# Mutating a minibinder against signal peptidase I

The target is signal peptidase I from Euzebyales, possibly a single domain of it.

Target sequence: MPARETWCPRLWTGLSVVLAVVAFTRSSGPWRVAVEGLSMAPALLPGDRLLVRPARRPRRGDLVVIRDPSEPNRWVIKRVAALPGEQVVAAGRALSAGAGLVVLGDNGAHSTDSRHYGAVPLRAVHGRVWYRYAPAERCGRLPAR

Starting binder sequence: QFDEADEEFFLSFFRFIKRGRDEGEYRAKVAEFERRFGVRFTPELYAVFKEMDDPEAAVELAKSLIEQAQ

Predicted starting complex, target first:
């Protein structure tokens, strides 16, 4: 597709189906997202339907929606691994949160995350995932434990 | 606390959502839900429950929403 015609307004592109809903309803929360990709497998699988709410103070282990630092027109879901002032060891490397957050995908082989782009600022967190409402066999609170 | 009467009320509300109907009835039912549980029932939540088919799963989500509002 011609990049100019399909990219012009960010909120209407097919790549932003999940993110367009987030952009229009974020202040009202909770809002819906659908999982795409494998970076959070097996905890989150493609096609999972999730509820997100505003995140005021993320905690370690929270599932957060952030703008993808490596592709700024995308939103991604990652897990908070370190809070401000903390460090975490991932794949044999120490990652420092500094004033922000270290975020990691659960599926390391398929995740671009803080192992690649470092800590993300707190203001980059647009919401916290707290529930999977579909499919029925995987419904429940998130994080599971 | 979400008791048996709350569950009966919610299941009636859920059945109403699954039927789909006119705007006036919708607003009245939503206002009743919001008064009873003290939580806002947004168009996003309507879409969520409209998509869900399992009443037990819907009750569990409703409990979670109400608990978080408290």
């Amino acid at each position: 597709m011609p990049a100019r015609e399909t990219w012009c307004p960010r909120l209407w592109t097919g790549l932003s189906v999940v993110l367009a809903v987030v952009a229009f309803t974020r202040s009202s929360g909770p809002w819906r997202v659908a999982v795409e990709g494998l970076s959070m497998a097996p905890a989150l699988l493609p096609g999972d339907r999730l509820l997100v709410r505003p995140a005021r103070r993320p905690r370690r282990g929270d599932l957060v929606v952030i703008r993808d630092p490596s592709e700024p027109n995308r939103w991604v879901i990652k897990r908070v691994a370190a809070l401000p002032g903390e460090q975490v060891v991932a794949a044999g490397r120490a990652l420092s949160a500094g004033a922000g957050l270290v975020v990691l995908g659960d599926n390391g082989a398929h995740s671009t995350d803080s192992r690649h782009y470092g800590a993300v600022p707190l203001r980059a967190v647009h919401g916290r995932v707290w529930y999977r409402y579909a499919p029925a066999e995987r419904c429940g609170r998130l994080p599971a434990r | 606390q979400f008791d048996e009467a709350d569950e009966e009320f919610f299941l009636s509300f859920f059945r109403f959502i699954k039927r789909g109907r006119d705007e006036g009835e919708y607003r009245a039912k939503v206002a009743e839900f919001e008064r009873r549980f003290g939580v806002r029932f947004t168009p996003e939540l309507y879409a969520v429950f409209k998509e869900m088919d399992d009443p037990e799963a819907a009750v569990e989500l409703a409990k979670s929403l109400i608990e978080q509002a408290q």

All structures and outcomes here come from computation, not from an assay.

## Candidate 1: E60K and Q68E

On the binder's helix 4, E60 grazes target Y131, while Q68 hydrogen-bonds to target R53 and rests against R53 and W130. The pair of mutations seems favorable to predicted binding and is carried forward as the running best.

K60 hydrogen-bonds to the backbone of target C139, and E68 forms salt bridges with target R53 and R141. An acid plausibly suits these two arginines, though neither mutation is tested alone.

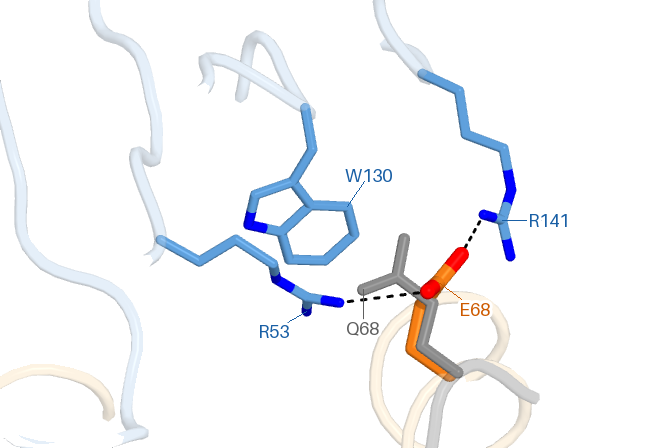
Q68E beside target R53, W130 and R141, with the old side chain gray, the new one orange and target residues blue. Throughout, dashed lines are the polar contacts of just the one model drawn; a bond that most other predictions lack is treated as absent in the text.

## Candidate 2: L61H and E68D

Binder L61, on helix 4, lies against target L51 and Y131, with a backbone hydrogen bond to the latter. E68 bridges the target's R53 and R141. The expectation is that these mutations greatly weaken binding, so they are dropped.

The variant cannot be placed reliably on the target. Histidine may be too polar for this hydrophobic patch, or aspartate too short to reach the arginines.

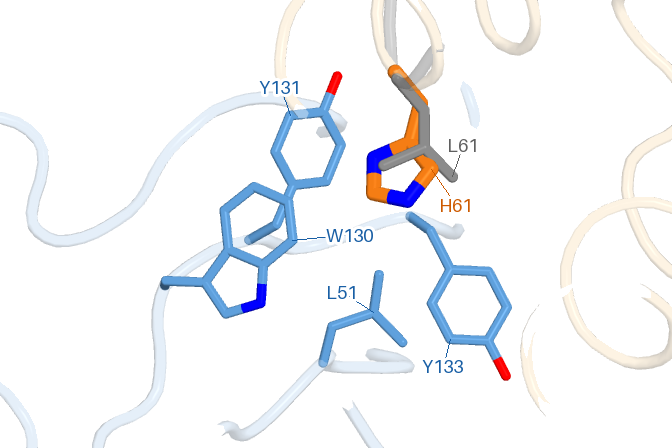
L61H, overlaid on the earlier design's pose, with target L51, W130, Y131 and Y133.

## Candidate 3: E4A, E44D and V48A

Binder E4, on helix 1, has no lasting target contact. On helix 3, E44 touches target W31 and holds R32 by a salt bridge and a hydrogen bond to its backbone, while V48 meets target R32 and Y133. Relative to the running best, the mutations give a roughly equivalent predicted binder and are not kept.

D44 retains the salt bridge without the hydrogen bond, and A48 touches only target Y133. Binder A47 now meets target R32, which may help compensate.

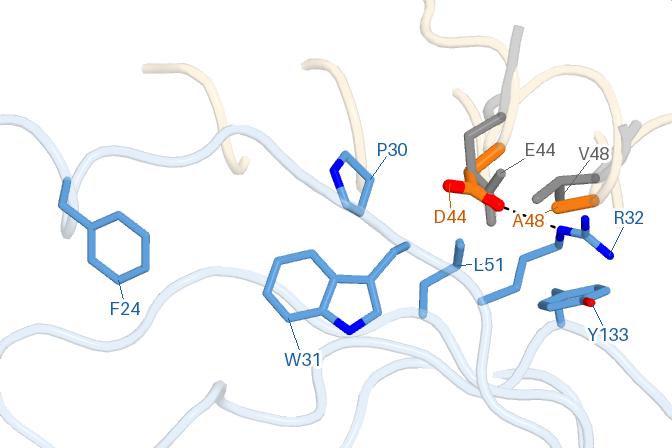
E44D and V48A with target W31, R32, Y133 and nearby residues.

## Candidate 4: D54F

Binder D54 sits in a loop against target A136. The computed affinity of D54F comes out behind the running best, so aspartate stays.

F54 touches the same alanine, leaving the loss unexplained by contacts.

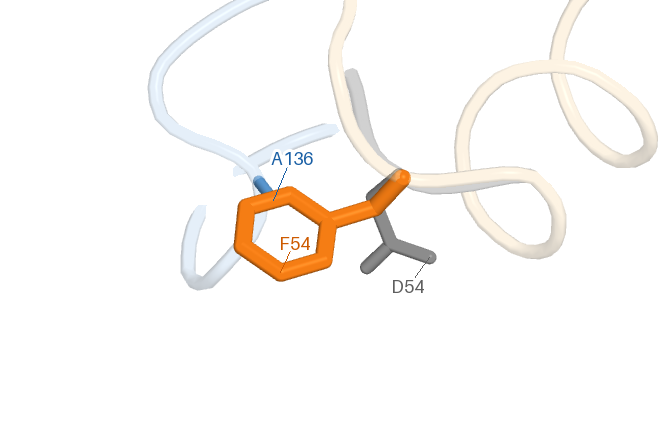
D54F beside target A136.

## Candidate 5: E51A, M52L and A57Q

Binder E51, on helix 3, forms salt bridges with target R32 and R49 and hydrogen-bonds to Y133. The binder's loop residue M52 leans on that tyrosine, and its A57, on helix 4, brushes target Y131, A136 and C139. As modelled, the mutations make it bind far worse, and all are discarded.

A51 has no stable contact, L52 scarcely reaches the tyrosine, and Q57 meets target C139. Losing the glutamate's polar network is a likely cause, but is not isolated.

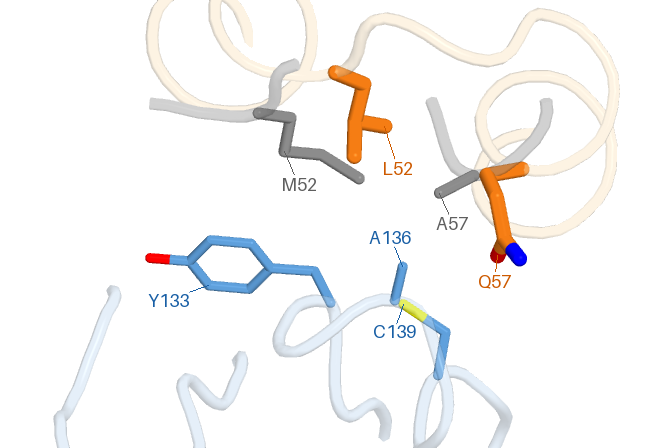
A57Q and M52L with target Y133, A136 and C139.

## Candidate 6: L45F and A57S

Binder L45, on helix 3, rests on target P30, and A57 lightly touches target Y131, A136 and C139. Placed in the running best, the pair appears unfavorable to predicted binding and is left out.

F45 still meets the proline and S57 contacts target C139, but binder S64 loses its contact with target W130. Either larger side chain might shift how the binder sits.

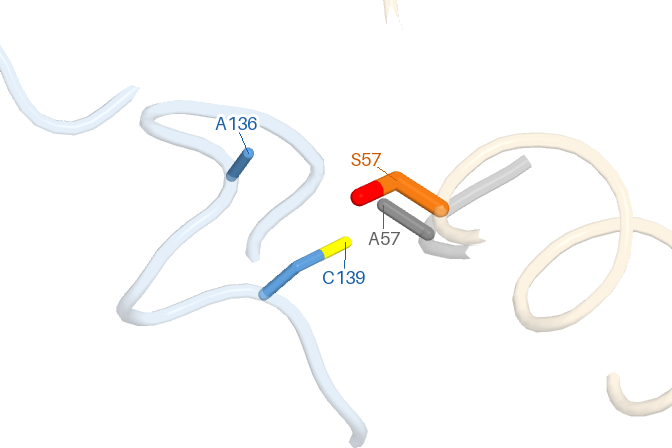
A57S with target A136 and C139.

## Candidate 7: E44M and K60R

Binder E44 engages both the charge and the backbone of target R32, while K60 hydrogen-bonds to the backbone of target C139. The prediction is that these mutations sharply weaken binding, and neither is kept.

M44 spreads over target P30, W31, R32 and L51 without the polar bonds, and R60 only skims target Y131 and C139. Binder E67 also loses its salt bridge to target R141. The added hydrophobic contact apparently cannot replace these polar links.

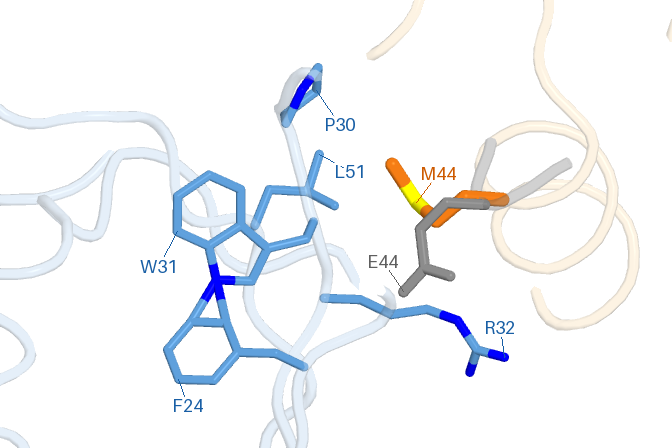
E44M with target F24, P30, W31, R32 and L51.

## Candidate 8: M52F

Binder M52 lies against target Y133. Relative to the running best, M52F makes a far poorer predicted binder, so methionine stays.

No dependable pose emerges. A rigid ring may not fit where flexible methionine does.

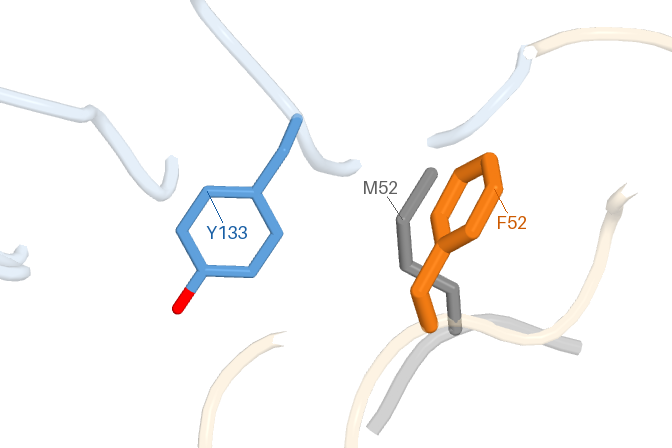
M52F, overlaid on the earlier design's pose, with target Y133.

## Candidate 9: S64I

Binder S64, on helix 4, sits against target W130 and Y131. The modelled affinity of S64I comes out ahead, making it the new running best.

I64 keeps both aromatic contacts and adds target R141, although binder K60 and L61 lose their hydrogen bonds to the target. A nonpolar side chain probably suits these rings better than a hydroxyl does.

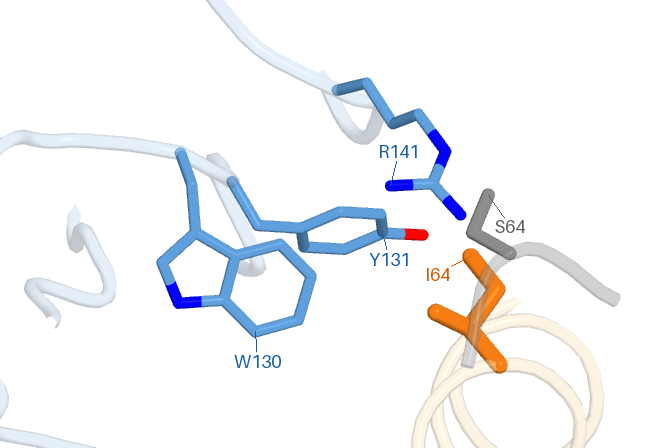
S64I with target W130, Y131 and R141.

## Candidate 10: L61V

Binder L61 nestles against target L51 and Y131. By computation, L61V makes the design bind far worse, and leucine is retained.

The variant's placement is uncertain. Valine is also hydrophobic, but shorter and branched nearer the backbone, which suggests that leucine's reach and shape matter.

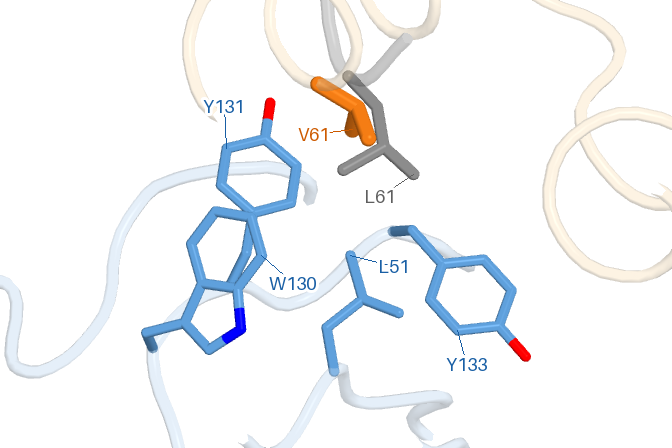
L61V with target L51, W130, Y131 and Y133.

## Candidate 11: V48W, M52F and L61A

Binder V48 contacts target R32 and Y133, M52 shares that tyrosine, and L61 meets target L51 and Y131. The combination seems highly unfavorable to predicted binding and is dropped.

There is no trustworthy pose to inspect. M52F and a shorter residue at 61 have each been costly alone, so the tryptophan's own effect is unknown.

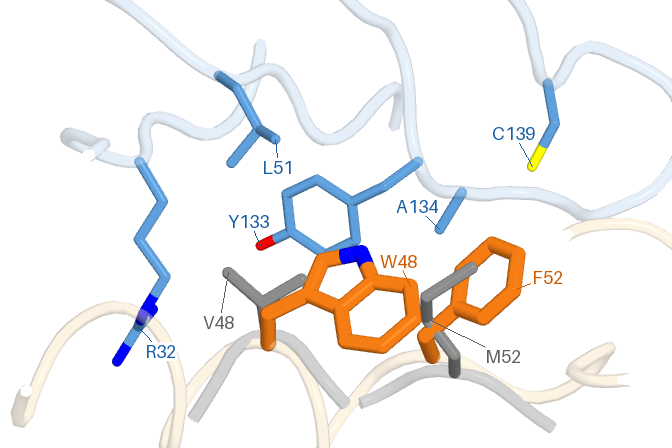
V48W and M52F, overlaid on the earlier design's pose, near target R32, L51 and Y133.

## Candidate 12: P43D, V48A and I64A

Binder P43, on helix 3, makes no lasting target contact. V48 touches target R32 and Y133, and I64 touches target W130, Y131 and R141. The expectation is that these mutations strengthen binding, and all three enter the running best.

D43 stays off the target, A48 keeps valine's partners, and A64 keeps both rings while making a backbone hydrogen bond with target R141. Binder K60 regains its bond to target C139, E51 settles against target Y133 and A57 against target A136, though E68 loses its salt bridge to target R53. Smaller side chains may let the helices seat better, but no single mutation can be credited.

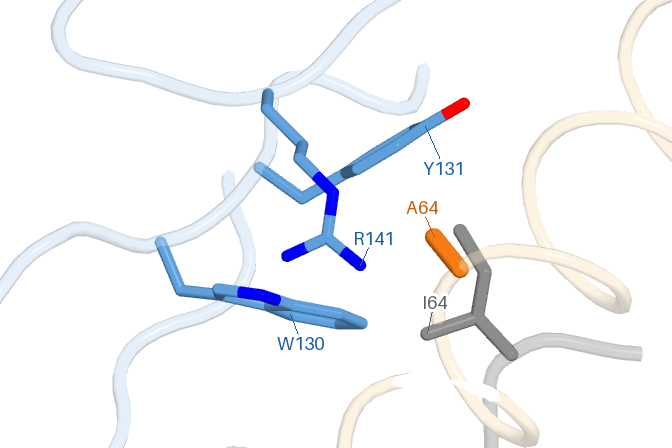
I64A with target W130, Y131 and R141.

## Candidate 13: K29Y

Binder K29, on helix 2, has no stable contact with the target. Relative to the running best, K29Y makes a poorer predicted binder and is not adopted.

Y29 has none either, so the contacts offer no explanation.

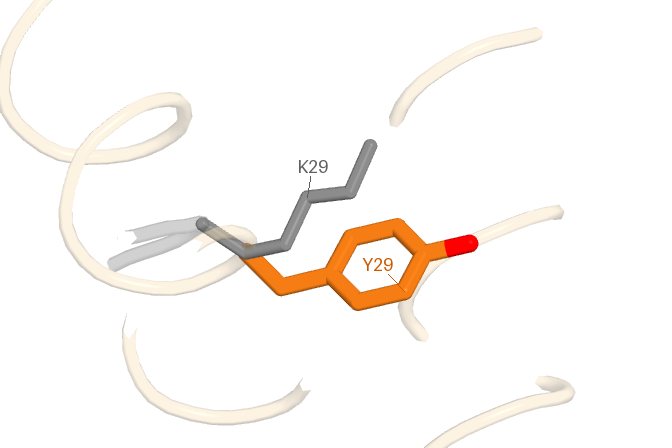
K29Y, with no target residue close enough to draw.

## Candidate 14: A28R and K29Y

Neither A28 nor K29, neighbors on the binder's helix 2, engages the target. The variant's computed affinity comes out about even with the running best, which stands.

Both new residues remain off the interface, and binder A57 loses contact with target A136. A28R seems to offset the cost of K29Y, for reasons the contacts do not reveal.

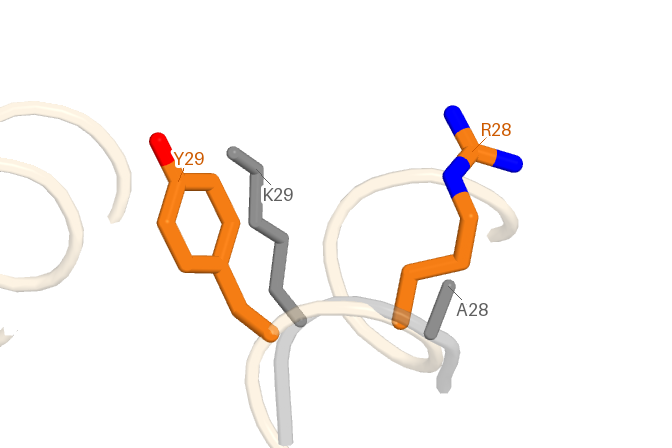
A28R and K29Y, with no target residue close enough to draw.

## Candidate 15: E44D, A47L and I66V

Binder E44 bonds to the side chain and backbone of target R32, which A47 also touches from helix 3. I66, on helix 4, has no lasting target contact. As modelled, the mutations make the design bind worse, and they are set aside.

D44 again keeps the salt bridge but loses the hydrogen bond, and L47 rests on the arginine. Binder D54 and A57 both leave target A136. The shorter acid may contribute, although it is tolerated in candidate 3.

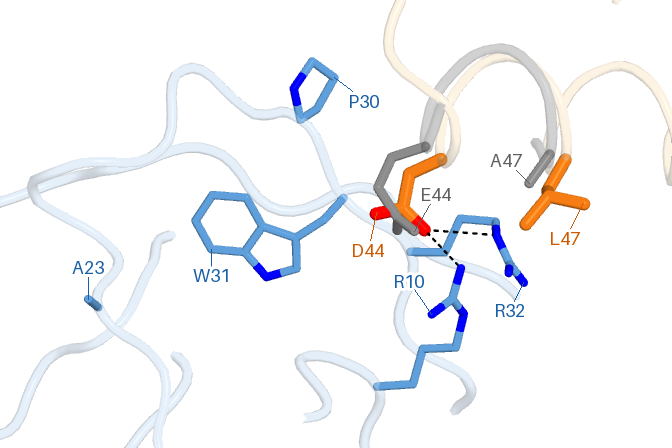
E44D and A47L with target P30, W31, R32 and nearby residues.

## Candidate 16: D3S and A47L

Binder D3 lies in a loop off the interface, while A47 touches target R32. The pair seems inconsequential for predicted binding and is not carried forward.

S3 gains no contact, and L47 meets the same arginine. Position 47 appears to have room for leucine, suggesting that A47L alone does not explain the previous loss.

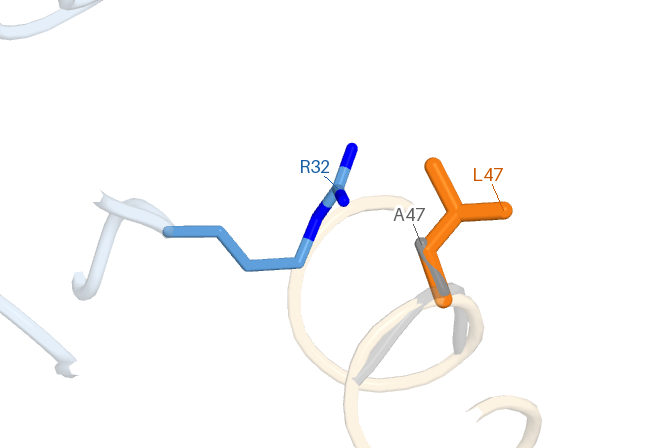
A47L beside target R32.

## Candidate 17: R27Q, F41M and A47L

Binder R27, on helix 2, and F41, in a loop, lack stable target contacts, while A47 rests on target R32. The prediction is that the mutations leave binding about unchanged, so the running best stays.

Q27 and M41 remain off the target, L47 keeps the arginine, and binder L45 picks up target L51. Extra contact evidently need not bring a gain.

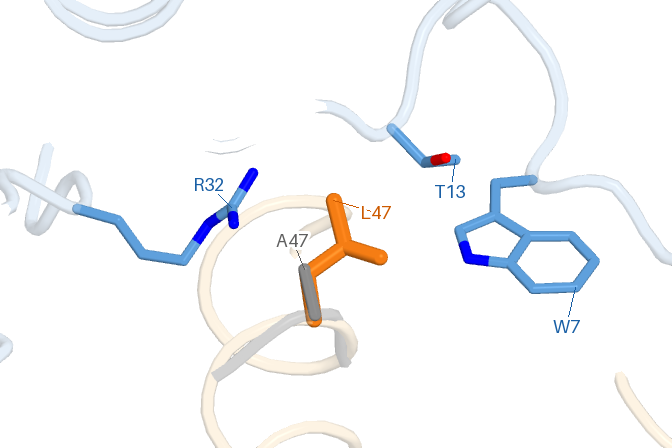
A47L, with the old binder overlaid on the new pose, near target W7, T13 and R32.

## Candidate 18: V30A

Binder V30, on helix 2, does not engage the target. Relative to the running best, V30A gives an essentially equivalent predicted binder and is not kept.

A30 makes no target contact either, which probably explains the indifference.

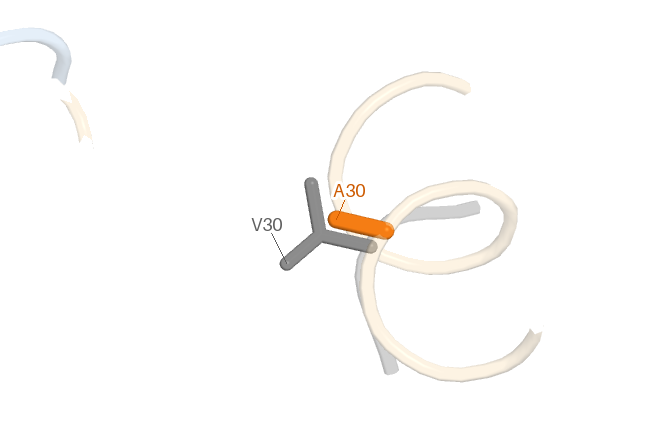
V30A, with no target residue close enough to draw.

## The final design and what the target wants

Candidate 12 is the overall best, carrying P43D, V48A, E60K, S64A and Q68E. It is predicted to bind far better than the start, with a confidently modelled interface.

Final sequence: QFDEADEEFFLSFFRFIKRGRDEGEYRAKVAEFERRFGVRFTDELYAAFKEMDDPEAAVKLAKALIEEAQ

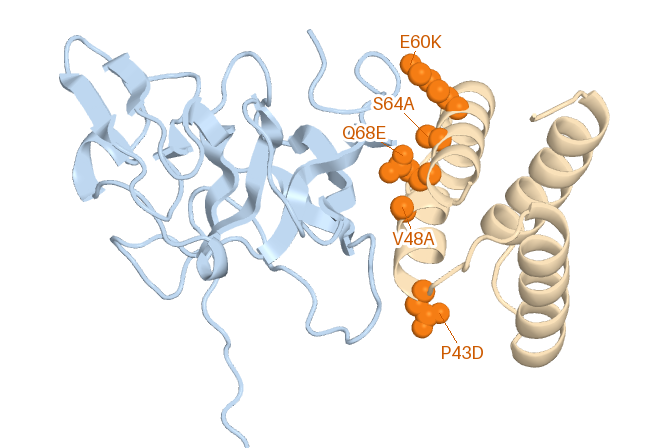
The final complex, with the target pale blue, the binder pale orange and side chains that differ from the start as orange spheres.

The predictions favor a binder whose helices 3 and 4 cover the target's strands, with nonpolar side chains on the aromatic rings and acids facing the arginines. They prefer leucine at binder position 61, against target L51, W130 and Y131, and methionine at 52, against target Y133. Position 64 seems best kept nonpolar, and alanine suffices at both 48 and 64 in the final combination.

Around this center, the favored design uses glutamates at 44 and 51 for target R32, glutamates at 67 and 68 for target R141, and lysine at 60 for the backbone of target C139.

The predictions argue most directly against valine at binder position 61, phenylalanine at 52 or 54, and K29Y on its own. Combinations that remove the acid at 44 or 51 also fare very poorly, so those charges are best preserved.